The binder covered a surface of a UspA domain-containing protein, from Bacteria, formed by an exposed strand edge, a neighbouring helix and the N-terminus. All structures and binding changes were computed, and none was measured in the laboratory.

Target sequence: MFHRILIPTDYSDTSRRALEVGLRLAKVFETGVVCLHASEELTHGQFSASNIADVSDLIDTDEERLRQAARDRLTQLVASGDPGIPLSEIEFRVVSGNPADEILRTAIDTGCDLIVIGTHGRSGITDKLLGSTAERVARRATCSVMTVKPEGFPFLRGT

Starting minibinder, 65 residues: SLEEELKIVEIDPENENEPILVIETKELKLKLYKINGPLSKEQIKKLKEFFIKEIEYFRKKEEEQ

Co-folded model of the target and the binder:
Amino acid sequence: MFHRILIPTDYSDTSRRALEVGLRLAKVFETGVVCLHASEELTHGQFSASNIADVSDLIDTDEERLRQAARDRLTQLVASGDPGIPLSEIEFRVVSGNPADEILRTAIDTGCDLIVIGTHGRSGITDKLLGSTAERVARRATCSVMTVKPEGFPFLRGT
Amino acid sequence: SLEEELKIVEIDPENENEPILVIETKELKLKLYKINGPLSKEQIKKLKEFFIKEIEYFRKKEEEQ
Repeated sequence: MFHRILIPTDYSDTSRRALEVGLRLAKVFETGVVCLHASEELTHGQFSASNIADVSDLIDTDEERLRQAARDRLTQLVASGDPGIPLSEIEFRVVSGNPADEILRTAIDTGCDLIVIGTHGRSGITDKLLGSTAERVARRATCSVMTVKPEGFPFLRGT
Repeated sequence: SLEEELKIVEIDPENENEPILVIETKELKLKLYKINGPLSKEQIKKLKEFFIKEIEYFRKKEEEQ
């Protein structure tokens, strides 16, 4: 059925529920797992204003520390949720860039055949059926996409 | 009455923007969009059985409170 599942997260409650659903699928269907955090904040940190040339070496070291800290936080999030799969079987990725673009790229690069994604990110806009990241991923992905919406709204396809 | 609270709808996709499977409970709603060719009827059935079992387990656990 599915062989490798990509589960992006922005640490929101919606993405945590998507993570739970994706990990349970992976356990039952015995799939590979890629857990991804994509953030423009990492890119934004690279563009921090600095007029000090001697800080460029420190900036590179700080990027490595920030990336490792972000990966540790992602690993800790998954570990704390009782994933049901050994952590050694989960590939953790942290990338800089636009979340939708990096999710789509990572799915191709890692050979994922399912993306499990929350419908809304950190903005928490509940009036929309789909947040902009999830909408773009569902529209543009070259593999299957499963969206996860918390709070169990009724299915409203009454036309 | 778990069956009344658990809604599972299979949709024949005429449009690529429509989900092929919708699973709804009071706690969450799941939509599956098919991009890489058709899932077999057996695969859809296996997904339905998976989610039914997971929701039954979750609901049974809540009753213990």

The binder's third strand and preceding loop paired with the target's backbone from Val145 to Glu151, while its helix lay against target Met1, Arg24, Leu25, Val28, Phe29 and Met146. Each mutant was made from, and compared with, the best design so far, termed the incumbent. Mutated positions belong to the binder and their contact partners to the target.

For p.Leu30Gln + p.Leu47Trp, predicted affinity declined from the starting design. Helix residue Trp47 reached further than leucine, to target Phe2, Leu25 and Met146, but strand residue Gln30 abandoned Val148 and hydrogen-bonded to the Thr147 backbone. The binder shifted and lost much of its strand pairing, which probably outweighed the added packing.

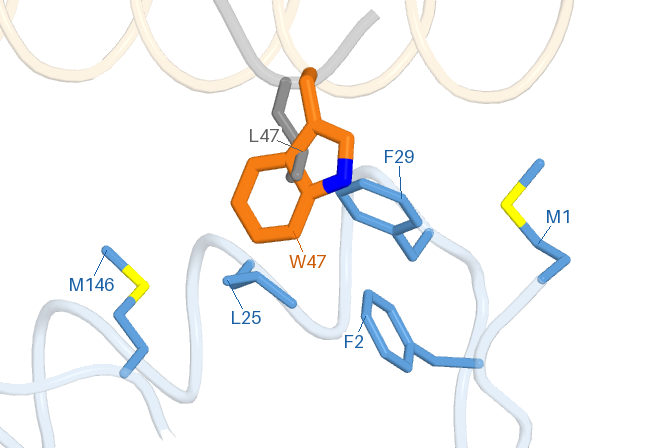
Position 47 in p.Leu47Trp, with the old side chain gray, the new one orange and target Met1, Phe2, Leu25, Phe29 and Met146 blue. Only one of the repeated predictions is pictured each time, with dashes for its possible hydrogen bonds; the discussion ignores those that don't recur across predictions.

In complex with the target, p.Glu27Tyr + p.Asn36Arg was predicted to enhance affinity and became the incumbent. In the binder's loops, Tyr27 retained its backbone bond to Glu151, while Arg36 gave up the asparagine's bond to Thr142. These contacts did not explain the gain.

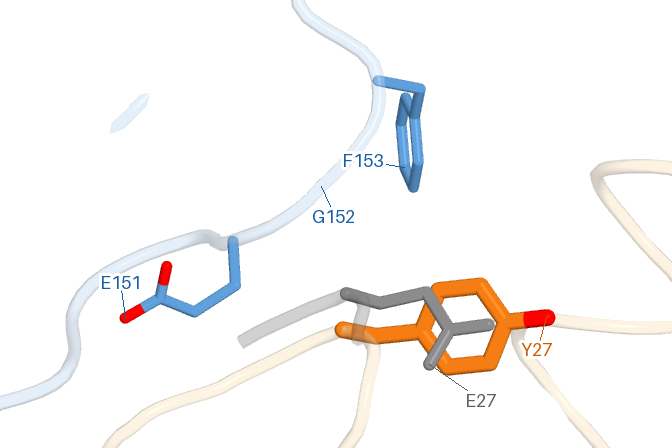
The p.Glu27Tyr site beside target Glu151, Gly152 and Phe153.

My expectation from the modelling was that p.Leu30His + p.Leu32Trp + p.Tyr57Phe weakened binding. Both strand leucines had rested on target Met146. In a different pose, His30 only grazed Lys149 and Glu151, Trp32 met Phe153, and Phe57 left Arg24 for Leu156. The strand may have fitted poorly with rings replacing its aliphatic side chains.

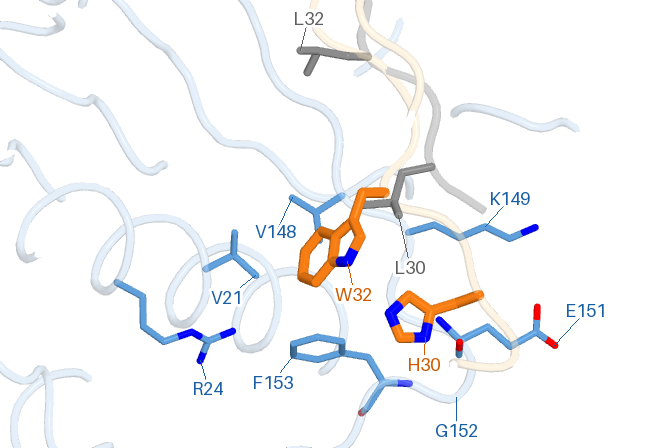
The p.Leu32Trp and p.Leu30His sites near target Val148, Lys149, Glu151 and Phe153, with the old binder laid onto the new pose.

The p.Lys29Arg + p.Tyr33Glu mutant was predicted to bind more strongly and replaced the incumbent. The strand slid along the target, so that position 29 paired with Thr147 instead of Lys149. Glu33 traded the tyrosine's contacts with Ala138, Val145 and Thr147 for Cys143 and Ser144. Binder Glu24 gained a salt bridge to target Lys149, possibly favouring this register.

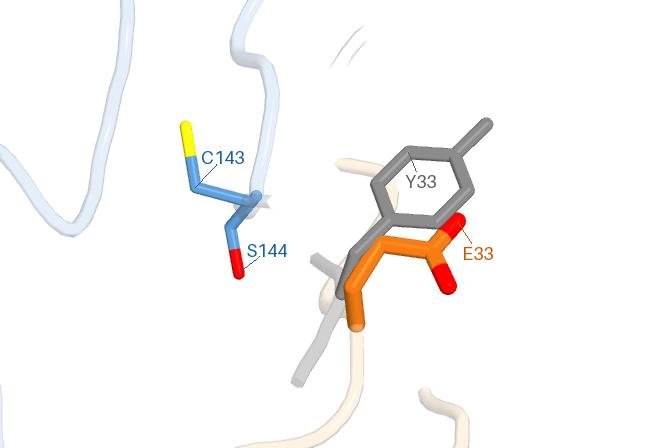
The p.Tyr33Glu site beside target Cys143 and Ser144, with the old binder laid onto the new pose.

With p.Lys26Arg + p.Leu47Arg + p.Glu54Asp, predicted affinity fell steeply, and no reliable complex emerged. Lys26 had touched target Phe153, and Glu54 had formed a salt bridge with Arg24. Leu47 had sat among Met1, Phe2 and Phe29, a nonpolar patch where a charged arginine was plausibly costly.

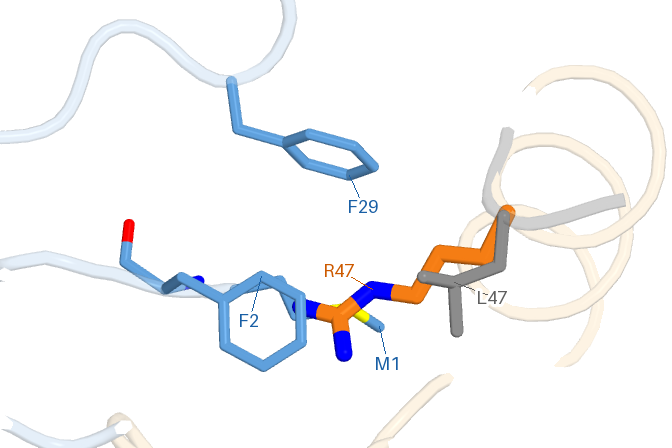
The p.Leu47Arg site near target Met1, Phe2 and Phe29, with the mutant laid onto the earlier pose.

The combination p.Lys31Arg + p.Glu33Ile + p.Glu62Gln was computed to be strongly affinity-reducing. Lys31 had paired with target Val145 and Glu33 had bonded to Ser144, whereas Glu62 had no stable partner. The mutant could not be placed with confidence, leaving the cause unclear.

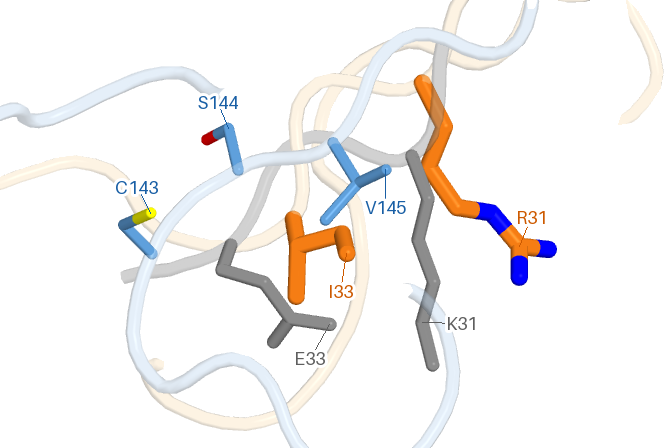
The p.Glu33Ile and p.Lys31Arg sites near target Cys143, Ser144 and Val145, with the mutant laid onto the earlier pose.

I expected from the prediction that p.Tyr27Phe + p.Leu28Trp + p.Phe50Leu loosened binding. Phe27 kept its backbone bond, and Trp28 exchanged Val21 for Met146. Phe50 had spanned Val21, Arg24, Leu25, Val28 and Phe29 on the target helix, but the smaller leucine reached only Phe29, a likely source of the decline.

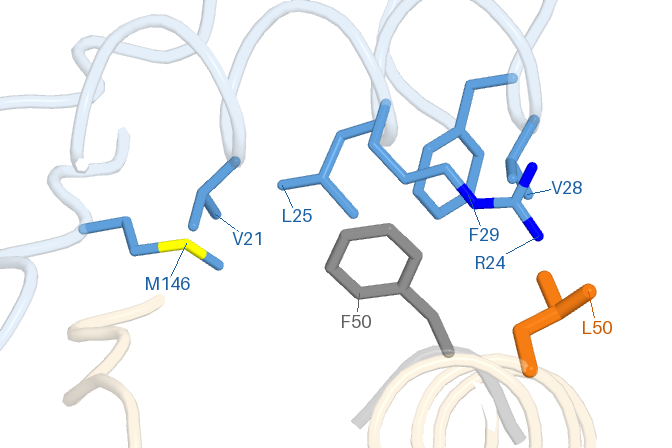
The p.Phe50Leu site against target Val21, Arg24, Leu25, Val28 and Phe29.

Binding of p.Leu30Val + p.Leu47Phe + p.Glu54Ile was modelled as stronger, and all these mutations were carried forward. Val30, a good strand former, contacted Met146 and Val148 rather than Phe2 and Met146. Phe47 brought a larger nonpolar surface to Met1, Phe2 and Phe29, while Ile54 replaced the Arg24 salt bridge with packing. The strand regained its original register, and no single mutation could be credited.

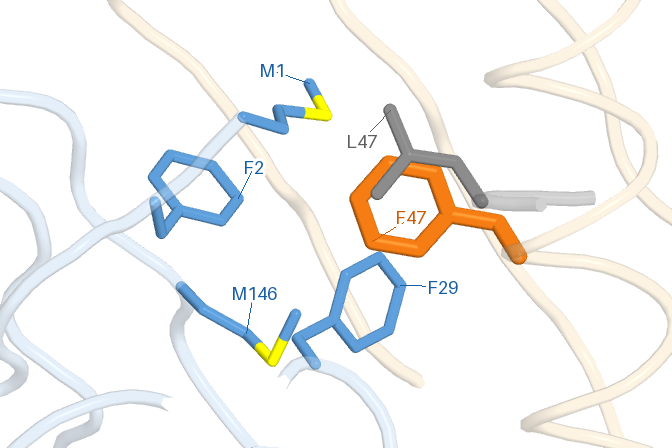
The p.Leu47Phe site among target Met1, Phe2, Phe29 and Met146.

For p.Phe47Leu + p.Phe51Met, the prediction was a decline from the incumbent. Leu47 held Met1 and Phe29 but lost Phe2, and Met51 did not maintain the phenylalanine's contact with Met146. Removing both rings probably left this hydrophobic patch less well filled.

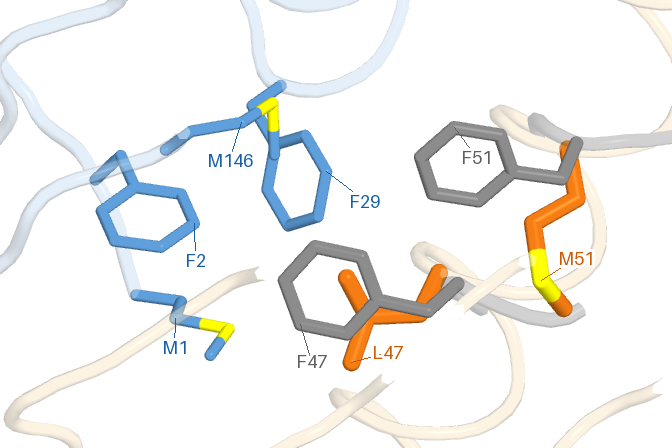
The p.Phe47Leu and p.Phe51Met sites near target Met1, Phe2, Phe29 and Met146.

The p.Lys31Pro + p.Gln43Trp + p.Lys46Phe mutant was predicted to reduce affinity severely and had no dependable pose. Gln43 and Lys46 had rested on target Met1 and Phe29, respectively. Lys31 had paired with the Thr147 backbone, and proline, lacking an amide hydrogen, would be expected to disrupt such pairing.

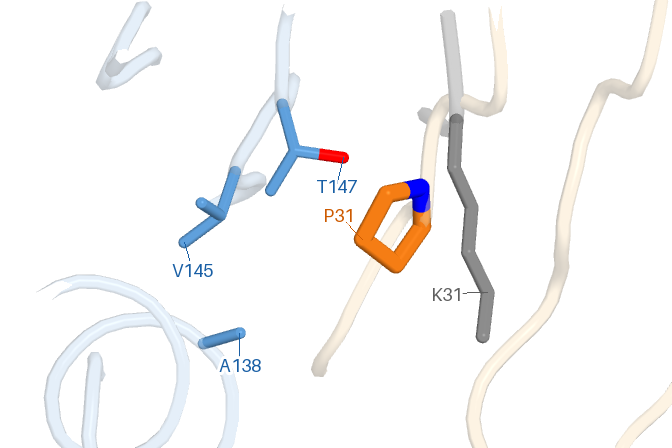
The p.Lys31Pro site near target Ala138, Val145 and Thr147.

My reading of the model was that p.Phe47Leu + p.Glu62Arg + p.Glu63Asp weakened binding. Position 62 lost only a marginal contact with Pro154, and position 63 had no stable partner before or after. Leu47 again failed to reach Phe2, supporting, without isolating, a preference for phenylalanine there.

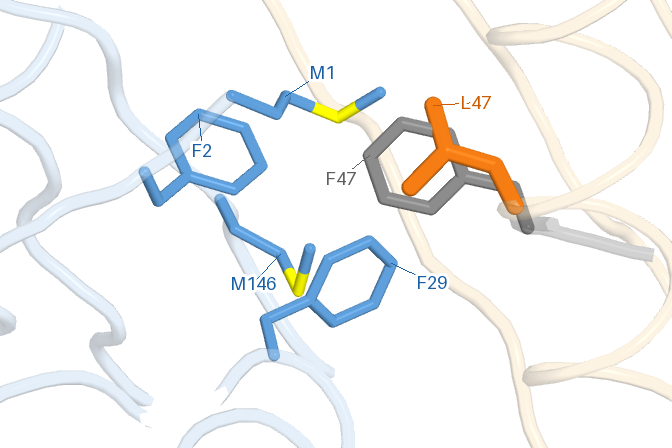
The p.Phe47Leu site beside target Met1, Phe2, Phe29 and Met146.

The p.Phe50Glu + p.Phe51Trp mutant was computed to bind far less strongly than the incumbent. Glu50 retained only Val28 and Phe29 from the ring's broad footprint. Although Trp51 added Leu25 to its Met146 contact, the binder shifted and its Tyr27 lost the bond to target Glu151. A carboxylate probably suited this largely nonpolar face poorly.

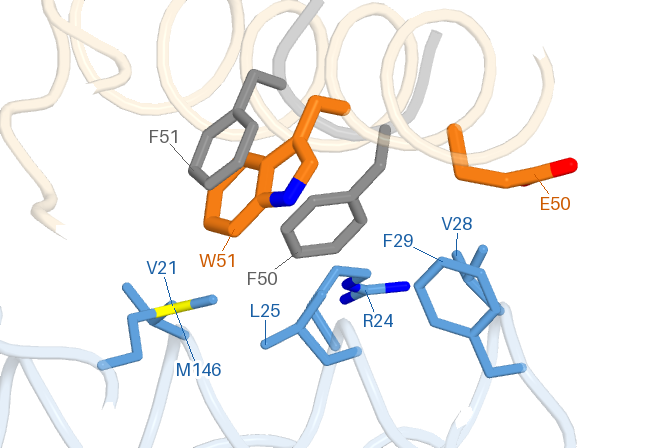
The p.Phe50Glu and p.Phe51Trp sites against target Val21, Arg24, Leu25, Val28, Phe29 and Met146.

With p.Val30Leu + p.Phe47Leu + p.Tyr57Arg, predicted affinity dropped sharply. Leu30 exchanged Met146 for Val21, and Leu47 lost Phe2. Tyr57 had hydrogen-bonded to Glu20 and lain against Arg24. Arginine formed a salt bridge with the former but brought positive charge near the latter, perhaps compounding the packing losses.

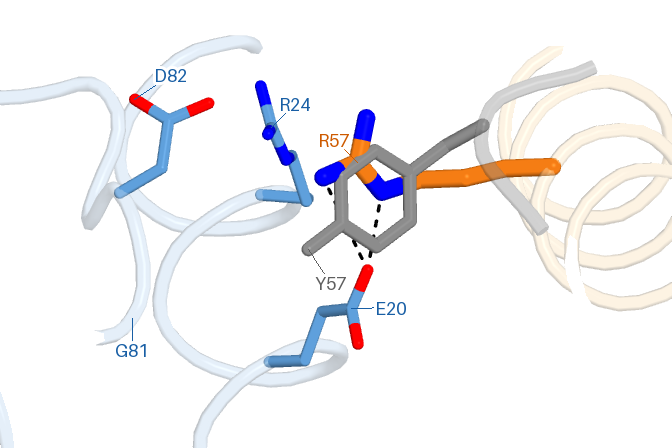
The p.Tyr57Arg site beside target Glu20 and Arg24.

In the modelled complex, p.Leu28Ser + p.Lys46Arg + p.Glu62Asp lowered affinity greatly. Arg46 stayed on Phe29, and Asp62 lost a glancing contact with Pro154. Leu28 had lightly touched target residues including Arg17, Val21 and Val148, which serine no longer reached. Binder Tyr57 also left target Glu20, suggesting that the leucine might have supported neighbouring contacts.

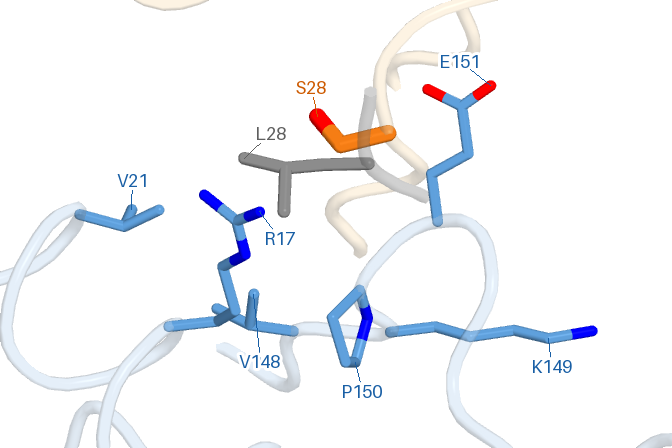
The p.Leu28Ser site near target Arg17, Val21, Val148, Lys149 and Glu151.

I inferred from the prediction that p.Lys31Leu + p.Phe47Asp + p.Phe51Ser greatly weakened binding. No credible pose was obtained. Leucine could in principle have kept the backbone bond from position 31 to Thr147, so suspicion fell on the small polar residues replacing the rings that had covered target Met1, Phe2, Phe29 and Met146.

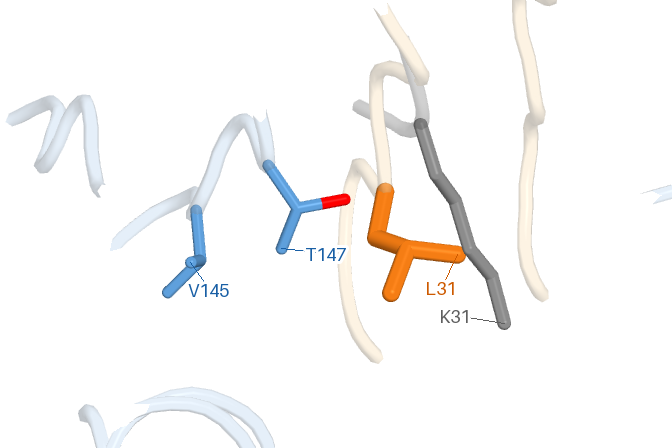
The p.Lys31Leu site beside target Val145 and Thr147.

The p.Arg29Ser + p.Glu33Tyr + p.Ile54Glu mutant was predicted to bind about as strongly as the incumbent, which was retained. Ser29 and Tyr33 preserved the backbone bonds to Lys149 and Val145. Tyr33 added packing on Ala138, Val145 and Thr147, and Glu54 restored the Arg24 salt bridge. Lost packing elsewhere, including binder Val30 on target Val148, may have offset these additions.

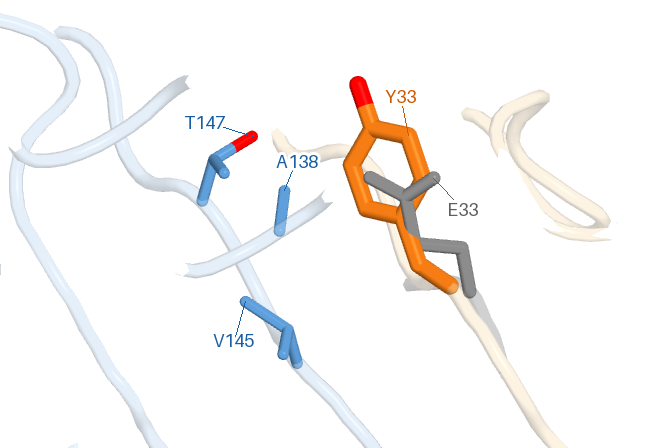
The p.Glu33Tyr site against target Ala138, Val145 and Thr147.

For p.Ile35Lys + p.Phe58Tyr + p.Glu62Val, predicted affinity improved, giving a new incumbent. Where Ile35 had only brushed the target, the longer lysine lay along Thr142, Cys143 and Ser144, with a backbone hydrogen bond to the last. Tyr58 lost Phe153 but kept Arg17 and Glu20, hydrogen-bonding to the glutamate. Val62, unlike Glu62, packed against Phe155. Any of these may have contributed.

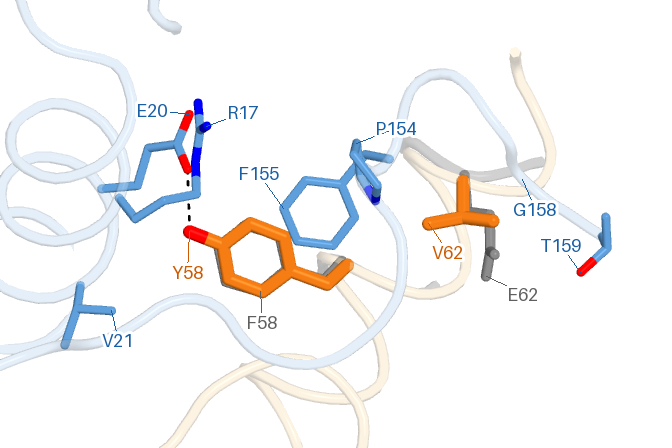
The p.Phe58Tyr and p.Glu62Val sites near target Arg17, Glu20, Pro154 and Phe155.

This mutant was the best overall, with a confidently modelled interface and predicted binding far stronger than at the start.

Final sequence: SLEEELKIVEIDPENENEPILVIETKYLRVKLEKKRGPLSKEQIKKFKEFFIKIIEYYRKKVEEQ

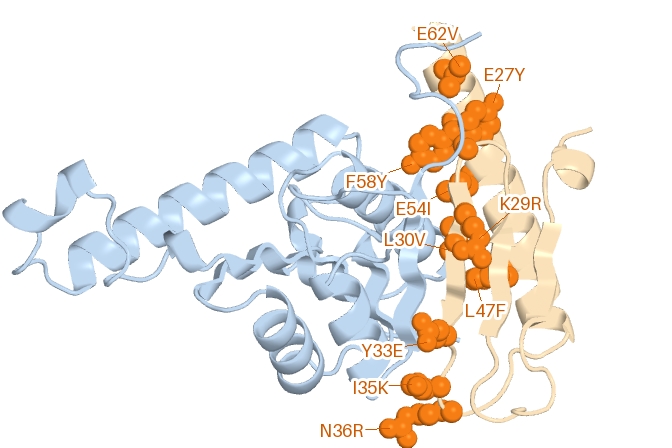
The final complex, with the target pale blue, the binder pale orange and side chains differing from the start as orange spheres.

Taken together, the predictions favoured backbone pairing from binder positions 27, 29, 31 and 33 to target Glu151, Lys149, Thr147 and Val145. Positions 29 and 33 tolerated quite different side chains, whereas the intervening Leu28, Val30 and Leu32 presented aliphatic groups to Val148 and Met146. On the binder's helix, they favoured phenylalanine at 47 near the target's N-terminus, at 50 across the target helix, and at 51, which had covered Met146. Tyrosines at 57 and 58 suited the charged patch of Arg17, Glu20 and Arg24, while position 54 accepted isoleucine or glutamate. Lys35 and Val62 extended the edges.

Because mutations were always combined, individual preferences remained inferences. The predictions argued against proline in the paired strand, polar replacements at 28 and 30, smaller or charged residues at 47, 50 and 51, and positive charge at 57 beside target Arg24.